The target is a WGR domain-containing protein from Micrococcaceae.

Target sequence: MSIIRMYHTADGASRPTHYREAWWEQETGEFILHHGPVGETGTTTVEQVADESEADSLLASLEQQNLADNYVDVDAVPHETFTVIIKFKGQAPTQVESTNAEKFSVAYSGLLGWRGLGTVDQWETATHEPAFLITVHTVHRNKAIKLAHEALKKTDFRSDRMQIERS

Starting minibinder sequence: RRYTAAELREELREARRALRRYIETGDEDAGREYRSRYRDLKRALREQADDFDDEDLAELSGALLRALVAYLLYRLTGNPRAFDVYVR

Structure prediction before any mutation:
């Protein structure tokens, strides 16, 4: 599956300001174009594309346009990381707590991805405290942090269980 | 509905006219017309592939691909020059 994820940083900005994404979903035949300001859901266009060869041709044309418009690949953009910490009771998480950690990670990944902000790692348990750790990779740390509380609302976790570790 | 190659070329011209109107004027009804015609043409090419020789299939598929490139470039940039890609 081929995908475009590219960013533009407007003059004077310290972080990427706009994103452009495109990909083809083989299972459905959908070619998806998604773009807008970083931190906003933007504009999505969906069209049917017969096969991967045609999808690759579209992606090549779009990438050429993006380069001409001063977009660069996501791997050429500086990234920031931080950790979301969600405490659980006891020495090991309960099944309910683990299920909610997964719900959080899924919801947060969706909020960040559809706003061009970044990705989250698979959650893990901390070594020296009773907590889940969710590592976030983002092009804009402060905007990503703001969405963590929204993602928490998709779970049964109380808000006082969550902390943000910015280092 | 079953098409000849000549009928598909005529339908392609109609799709191009709708695409041009959409890109040049921003008429959302023209954009919807283009998308509908595009999908009908893609379906016909897929379902009737054995009815056409390889040259006709390559011509029609290439023209539809160029049209889709122009459409997506317009959606991405809002630039009316996106239609120029279809001509090339």
């Amino acid at each position: 599956m081929s995908i475009i994820r590219m960013y533009h940083t407007a003059d004077g900005a310290s972080r990427p300001t706009h994103y452009r994404e495109a990909w083809w979903e083989q299972e459905t035949g959908e070619f998806i174009l998604h773009h807008g300001p970083v931190g906003e859901t933007g504009t999505t266009t969906v069209e049917q594309v017969a096969d991967e060869s045609e999808a690759d041709s579209l992606l090549a044309s779009l990438e050429q346009q993006n380069l001409a418009d001063n977009y660069v690949d996501v791997d050429a953009v500086p990234h920031e990381t931080f950790t979301v910490i969600i405490k659980f009771k006891g020495q090991a998480p309960t099944q309910v707590e683990s299920t909610n950690a997964e719900k959080f990670s899924v919801a947060y990944s969706g909020l960040l991805g559809w706003r061009g902000l970044g990705t989250v790692d698979q959650w893990e348990t901390a070594t020296h405290e009773p907590a889940f750790l969710i590592t976030v990779h983002t092009v804009h740390r402060n905007k990503a942090i703001k969405l963590a509380h929204e993602a928490l609302k998709k779970t049964d976790f109380r808000s006082d269980r969550m902390q943000i570790e910015r280092s | 509905r079953r098409y000849t190659a000549a009928e598909l070329r005529e339908e392609l011209r109609e799709a191009r006219r709708a695409l041009r109107r959409y890109i040049e004027t921003g008429d959302e009804d023209a954009g919807r017309e283009y998308r509908s015609r595009y999908r009908d043409l893609k379906r016909a090419l897929r379902e009737q592939a054995d009815d056409f020789d390889d040259e006709d299939l390559a011509e029609l598929s290439g023209a539809l691909l160029r049209a889709l490139v122009a459409y997506l470039l317009y959606r991405l940039t809002g630039n009316p020059r996106a239609f120029d890609v279809y001509v090339r």

All structures and effects on binding described here were computed, and none has been tested experimentally.

## Design 1

R39->Y + L76->E sharply reduced predicted binding relative to the starting design, which remained the template. Binder L76 had packed against target R20, L33 and H35, while R39 only grazed target E47. The variant could not be placed reliably. Burying a carboxylate beside target L33 was a plausible cost, although neither substitution was tested alone.

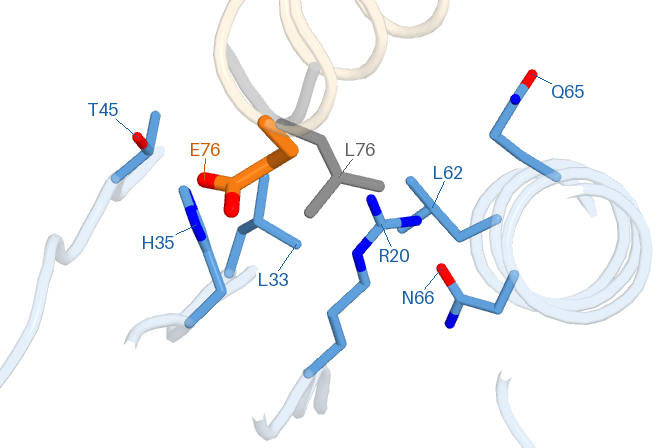
L76->E overlaid on the template's pose, with the old side chain gray, the new one orange, and target residues including R20, L33 and H35 blue. Throughout, dashed lines are the polar contacts of just the one model drawn; the text follows the consensus of the predictions, so the two can differ.

## Design 2

With L65->K, predicted affinity fell. The leucine, on binder helix 3, had rested against target L58, and the lysine variant had no dependable pose. Replacing one partner in a hydrophobic contact with a flexible, charged side chain probably loosened the packing.

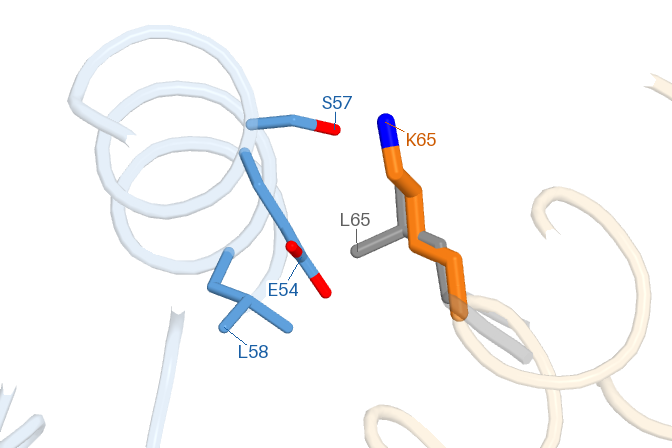
L65->K beside target E54, S57 and L58.

## Design 3

R35->T + R39->S + Y71->N + L76->Q had a strongly negative predicted effect. Binder R35, R39 and Y71 had all touched target E47, with R35 forming a salt bridge, while L76 covered the patch around target L33. No convincing complex emerged. The new polar side chains may have given up both reach and nonpolar surface.

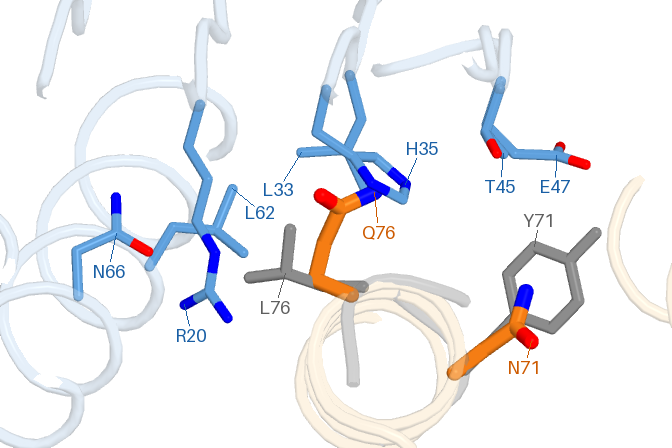
L76->Q + Y71->N overlaid on the template's pose, near target R20, L33, H35 and E47.

## Design 4

L65->K + L68->M + V69->M + L72->F was expected to hurt binding. The original helix 3 residues formed a nonpolar strip against target F31, E47, L58 and S61, and the variant's placement was uncertain. Since L65->K was unfavorable alone, the result said little about the other three substitutions.

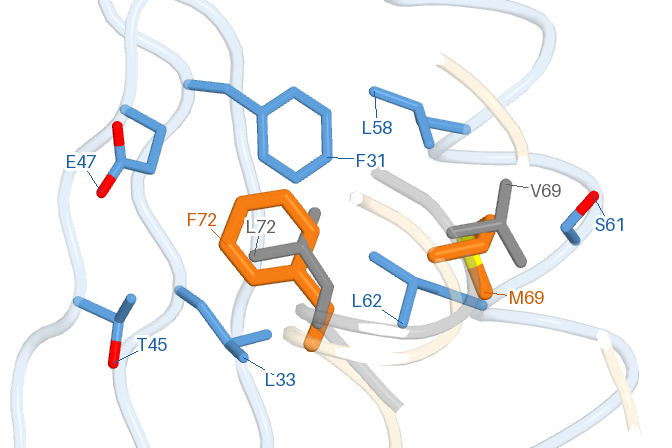
L72->F + V69->M near target F31, L33, L58 and S61.

## Design 5

K42->L + R75->N improved predicted binding and became the template. On binder helix 2, position 42 traded a salt bridge with target E54 for packing against target Q48 and A50. Binder R75 had hydrogen-bonded to target H35 and T45, which N75 only brushed. Binder Y38 and L73 also gained packing against target E47 and L62, respectively. The added packing may have outweighed the lost polar bonds, which must compete with water.

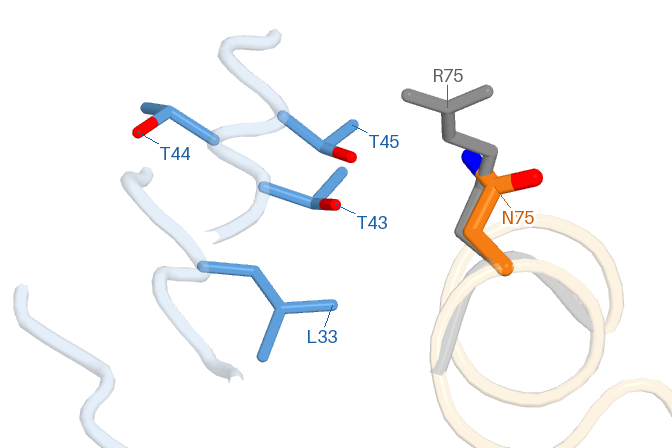
R75->N with target L33, T43, T44 and T45.

## Design 6

Predicted affinity fell steeply with Y38->H + L72->N. Binder Y38 had touched target E47 and hydrogen-bonded to the backbone of target Q48, while L72 lay against target F31 and L58. No reliable pose was found. A small amide seemed poorly suited to those two hydrophobic residues, though its effect was not isolated.

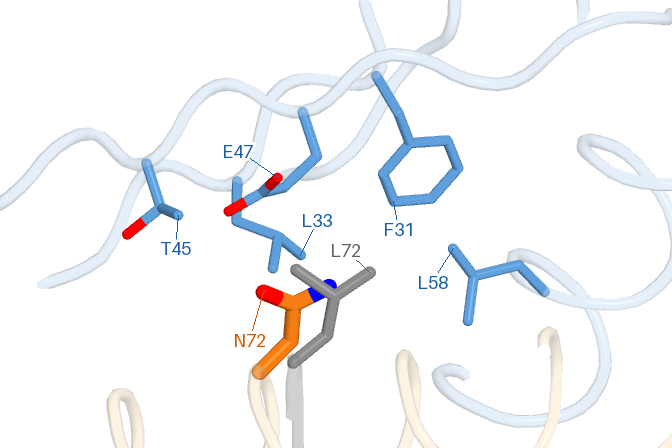
L72->N facing target F31, L33 and L58.

## Design 7

R39->L + E47->D + V69->I + R81->D, all on the binder, had a positive predicted effect and was carried forward. In the template, R39 formed a salt bridge with target E47; L39 packed against target Q48 instead. I69 kept the contact with target L58, and binder positions 47 and 81 had no steady target contact before or after. Binder R35 gained packing on target E47 as Y38 lost it. Extra nonpolar contact may have helped, but no single substitution could be credited.

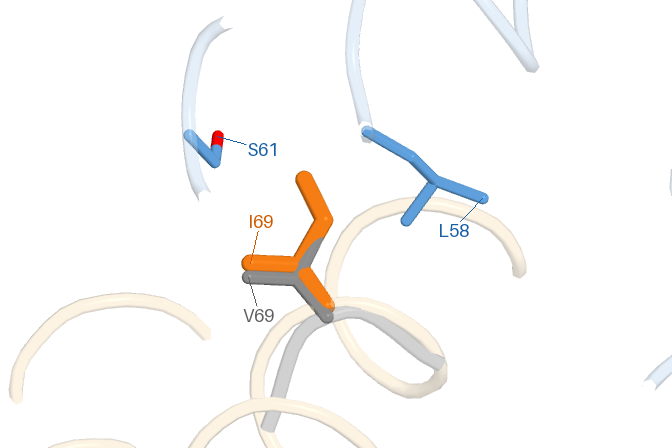
V69->I beside target L58 and S61.

## Design 8

L65->K, repeated on the updated template, greatly reduced predicted binding. The leucine had packed against target E54 and L58, whereas the lysine hydrogen-bonded to target S57. No salt bridge to E54 appeared, so a nearby opposite charge did not guarantee a pairing. The new hydrogen bond apparently could not repay the lost packing.

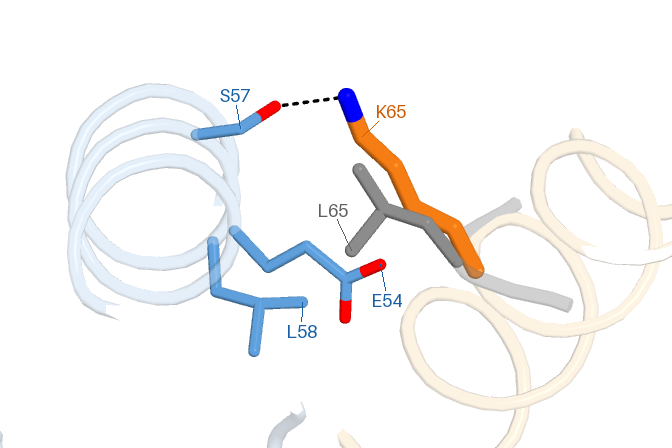
L65->K among target E54, S57 and L58.

## Design 9

Y71->R + L76->M was expected to hurt binding badly. Binder R71 formed a salt bridge with target E47, which the tyrosine had only grazed, and M76 kept leucine's partners while adding target L62. However, binder R35 and T77 lost packing against target E47 and Q65, respectively. The two arginines may have competed for E47, but the contacts did not readily explain so large a drop.

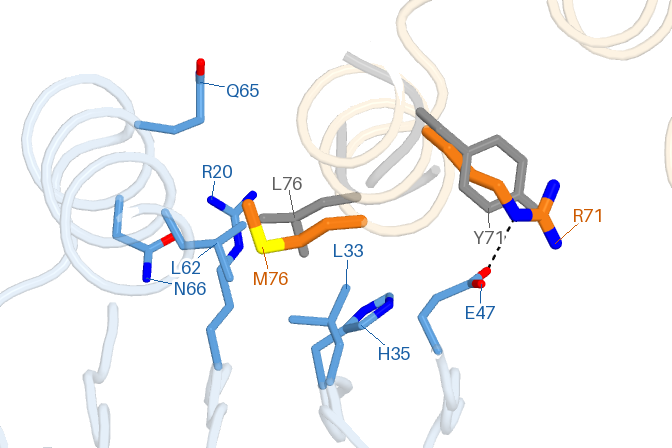
L76->M + Y71->R near target R20, L33, H35, E47 and L62.

## Design 10

Predicted affinity rose with A15->L, which joined the template. Neither side chain at this position on binder helix 1 made steady contact with the target, so the interface offered no explanation. Leucine might have improved packing within the binder itself.

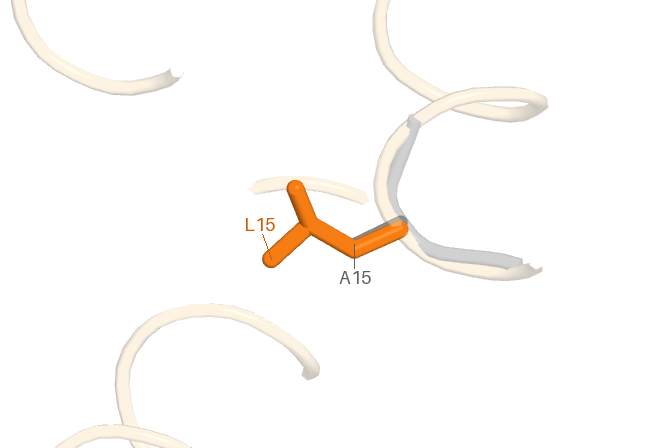
A15->L, with no target residue close enough to draw.

## Design 11

The predicted effect of L68->D + L72->K was strongly negative. Both leucines had packed against target L58, with L68 also meeting target E47 and L72 meeting target F31. The variant lacked a trustworthy pose. Charged groups are costly to pull out of water onto a hydrophobic surface, and the aspartate may also have repelled E47.

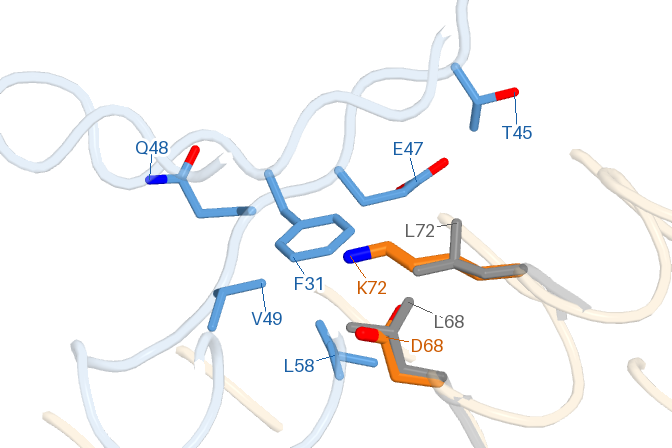
L72->K + L68->D overlaid on the template's pose, near target F31, E47 and L58.

## Design 12

Y38->H + R88->A was expected to help, and both substitutions were kept. Histidine preserved the hydrogen bond to the backbone of target Q48, while position 88, at the binder's end, had no steady target contact in either form. Binder I69 lost packing against target S61. These contacts did not explain the gain, but the tolerance for H38 pointed to L72->N as the likelier problem in design 6.

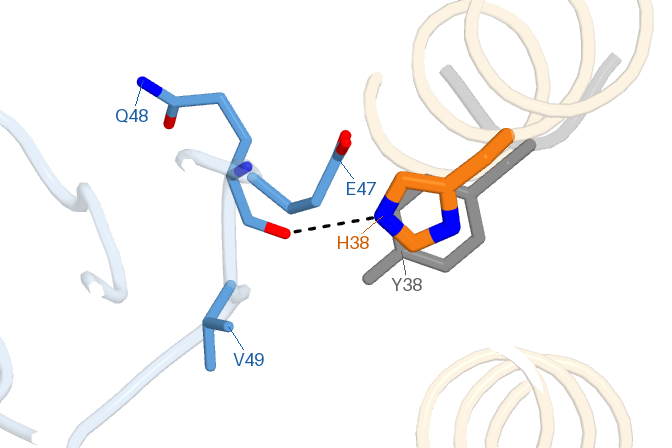
Y38->H alongside target E47, Q48 and V49.

## Design 13

I69->V + L73->N left predicted binding essentially unchanged, and the template stayed as it was. Valine still met target L58, and asparagine replaced packing against target Q65 with a hydrogen bond to it. A polar side chain was probably acceptable here because its partner was also an amide.

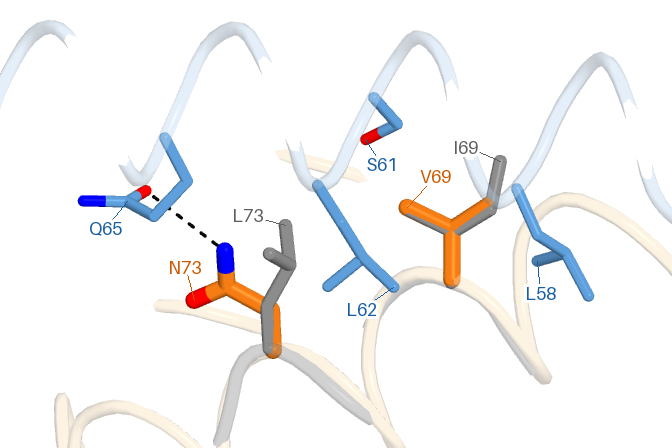
L73->N + I69->V with target L58, S61, L62 and Q65.

## Design 14

With L65->H + L72->F, predicted binding improved, giving a new template. H65 left target L58 but packed against target E54 and S57 and hydrogen-bonded to S57. F72 retained target F31, L33 and L58, and its larger ring also reached target T45 and E47.

Binder Y71 and N75 gained packing on target T45, and the N75 backbone bonded to target H35. Meanwhile, binder R35 lost a bond to the backbone of target V46, and L68 lost contact with target L58. Broader coverage by the two rings plausibly outweighed these losses, though their contributions were not separated.

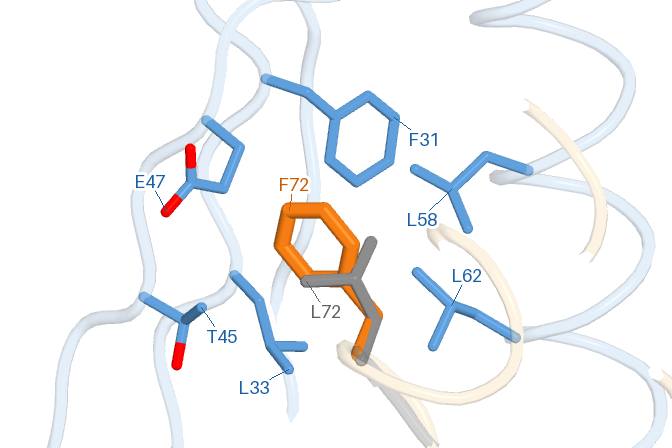
L72->F amid target F31, L33, T45, E47 and L58.

## Design 15

R35->K + L42->A made predicted affinity fall sharply. R35 had packed against target E47 and formed a salt bridge with it; lysine instead bonded to the backbone of target V46. Alanine lost leucine's contacts with target Q48 and A50. Other contacts shifted too, with binder H38 moving its hydrogen bond from target Q48 to E47, and I69 and Y71 losing packing. Keeping the positive charge was apparently not enough when both helix 2 side chains became smaller.

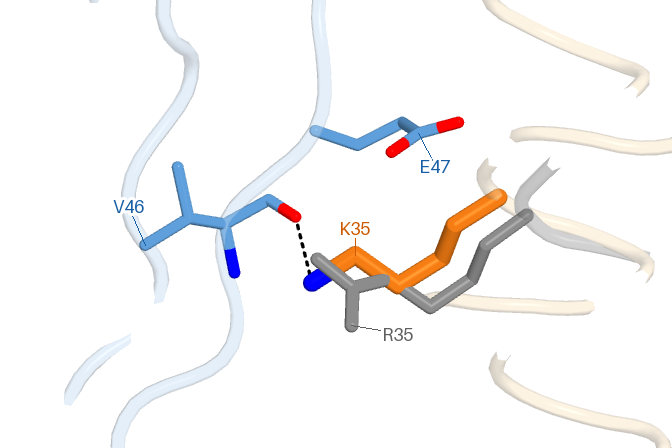
R35->K next to target V46 and E47.

## Design 16

Predicted binding was greatly reduced by H65->V + L76->R. The template's H65 had engaged target E54 and S57, and L76 had covered target R20, L33 and H35. The variant could not be positioned with confidence. Valine's side chain cannot hydrogen-bond to S57, and arginine would bring a like charge toward R20, so either substitution could have contributed.

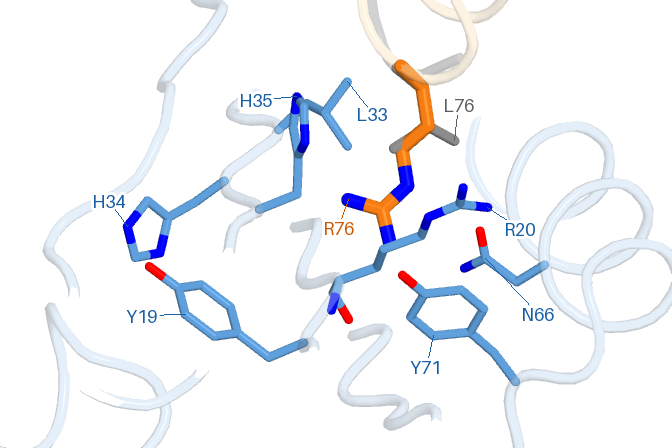
L76->R overlaid on the template's pose, near target R20, L33 and H35.

## The final design and what the target favors

Design 14 was the best overall, with a confidently modeled interface and predicted binding far better than at the start. It carried A15->L + Y38->H + R39->L + K42->L + E47->D + L65->H + V69->I + L72->F + R75->N + R81->D + R88->A.

Final sequence: RRYTAAELREELRELRRALRRYIETGDEDAGREYRSRHLDLLRALRDQADDFDDEDLAELSGALHRALIAYFLYNLTGNPDAFDVYVA

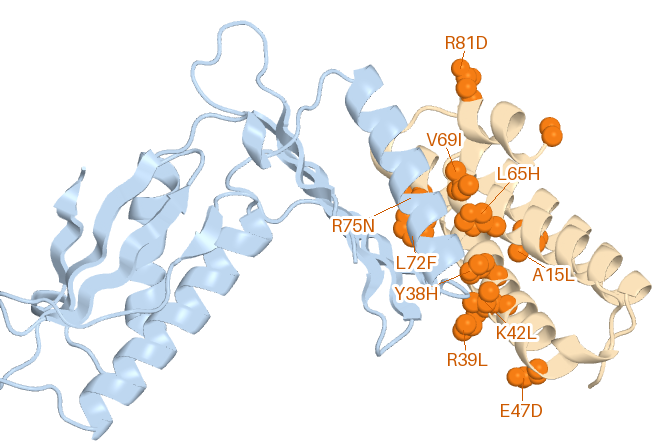
The final complex, with the target pale blue, the binder pale orange, and side chains that differ from the start as orange spheres.

The predictions favored a hydrophobic center on binder helix 3: F72 against target F31, L33 and L58, flanked by L68 and I69, with L76 against target R20, L33 and H35. Around it, they accepted side chains with polar groups, including H65 at target E54 and S57, Y71 and N75 at target T45, and T77 at target Q65. Binder position 73 tolerated leucine or asparagine.

On binder helix 2, they favored R35 paired with target E47, a hydrogen-bonding ring at position 38 for the backbone of target Q48, and leucines at 39 and 42 over the region of target Q48 and A50.

The clearest thing to avoid was lysine at binder position 65. The predictions also disfavored charged or polar replacements at 68, 72 and 76, the pair Y71->R + L76->M, and shrinking 35 and 42 together, although all of that evidence came from combined substitutions.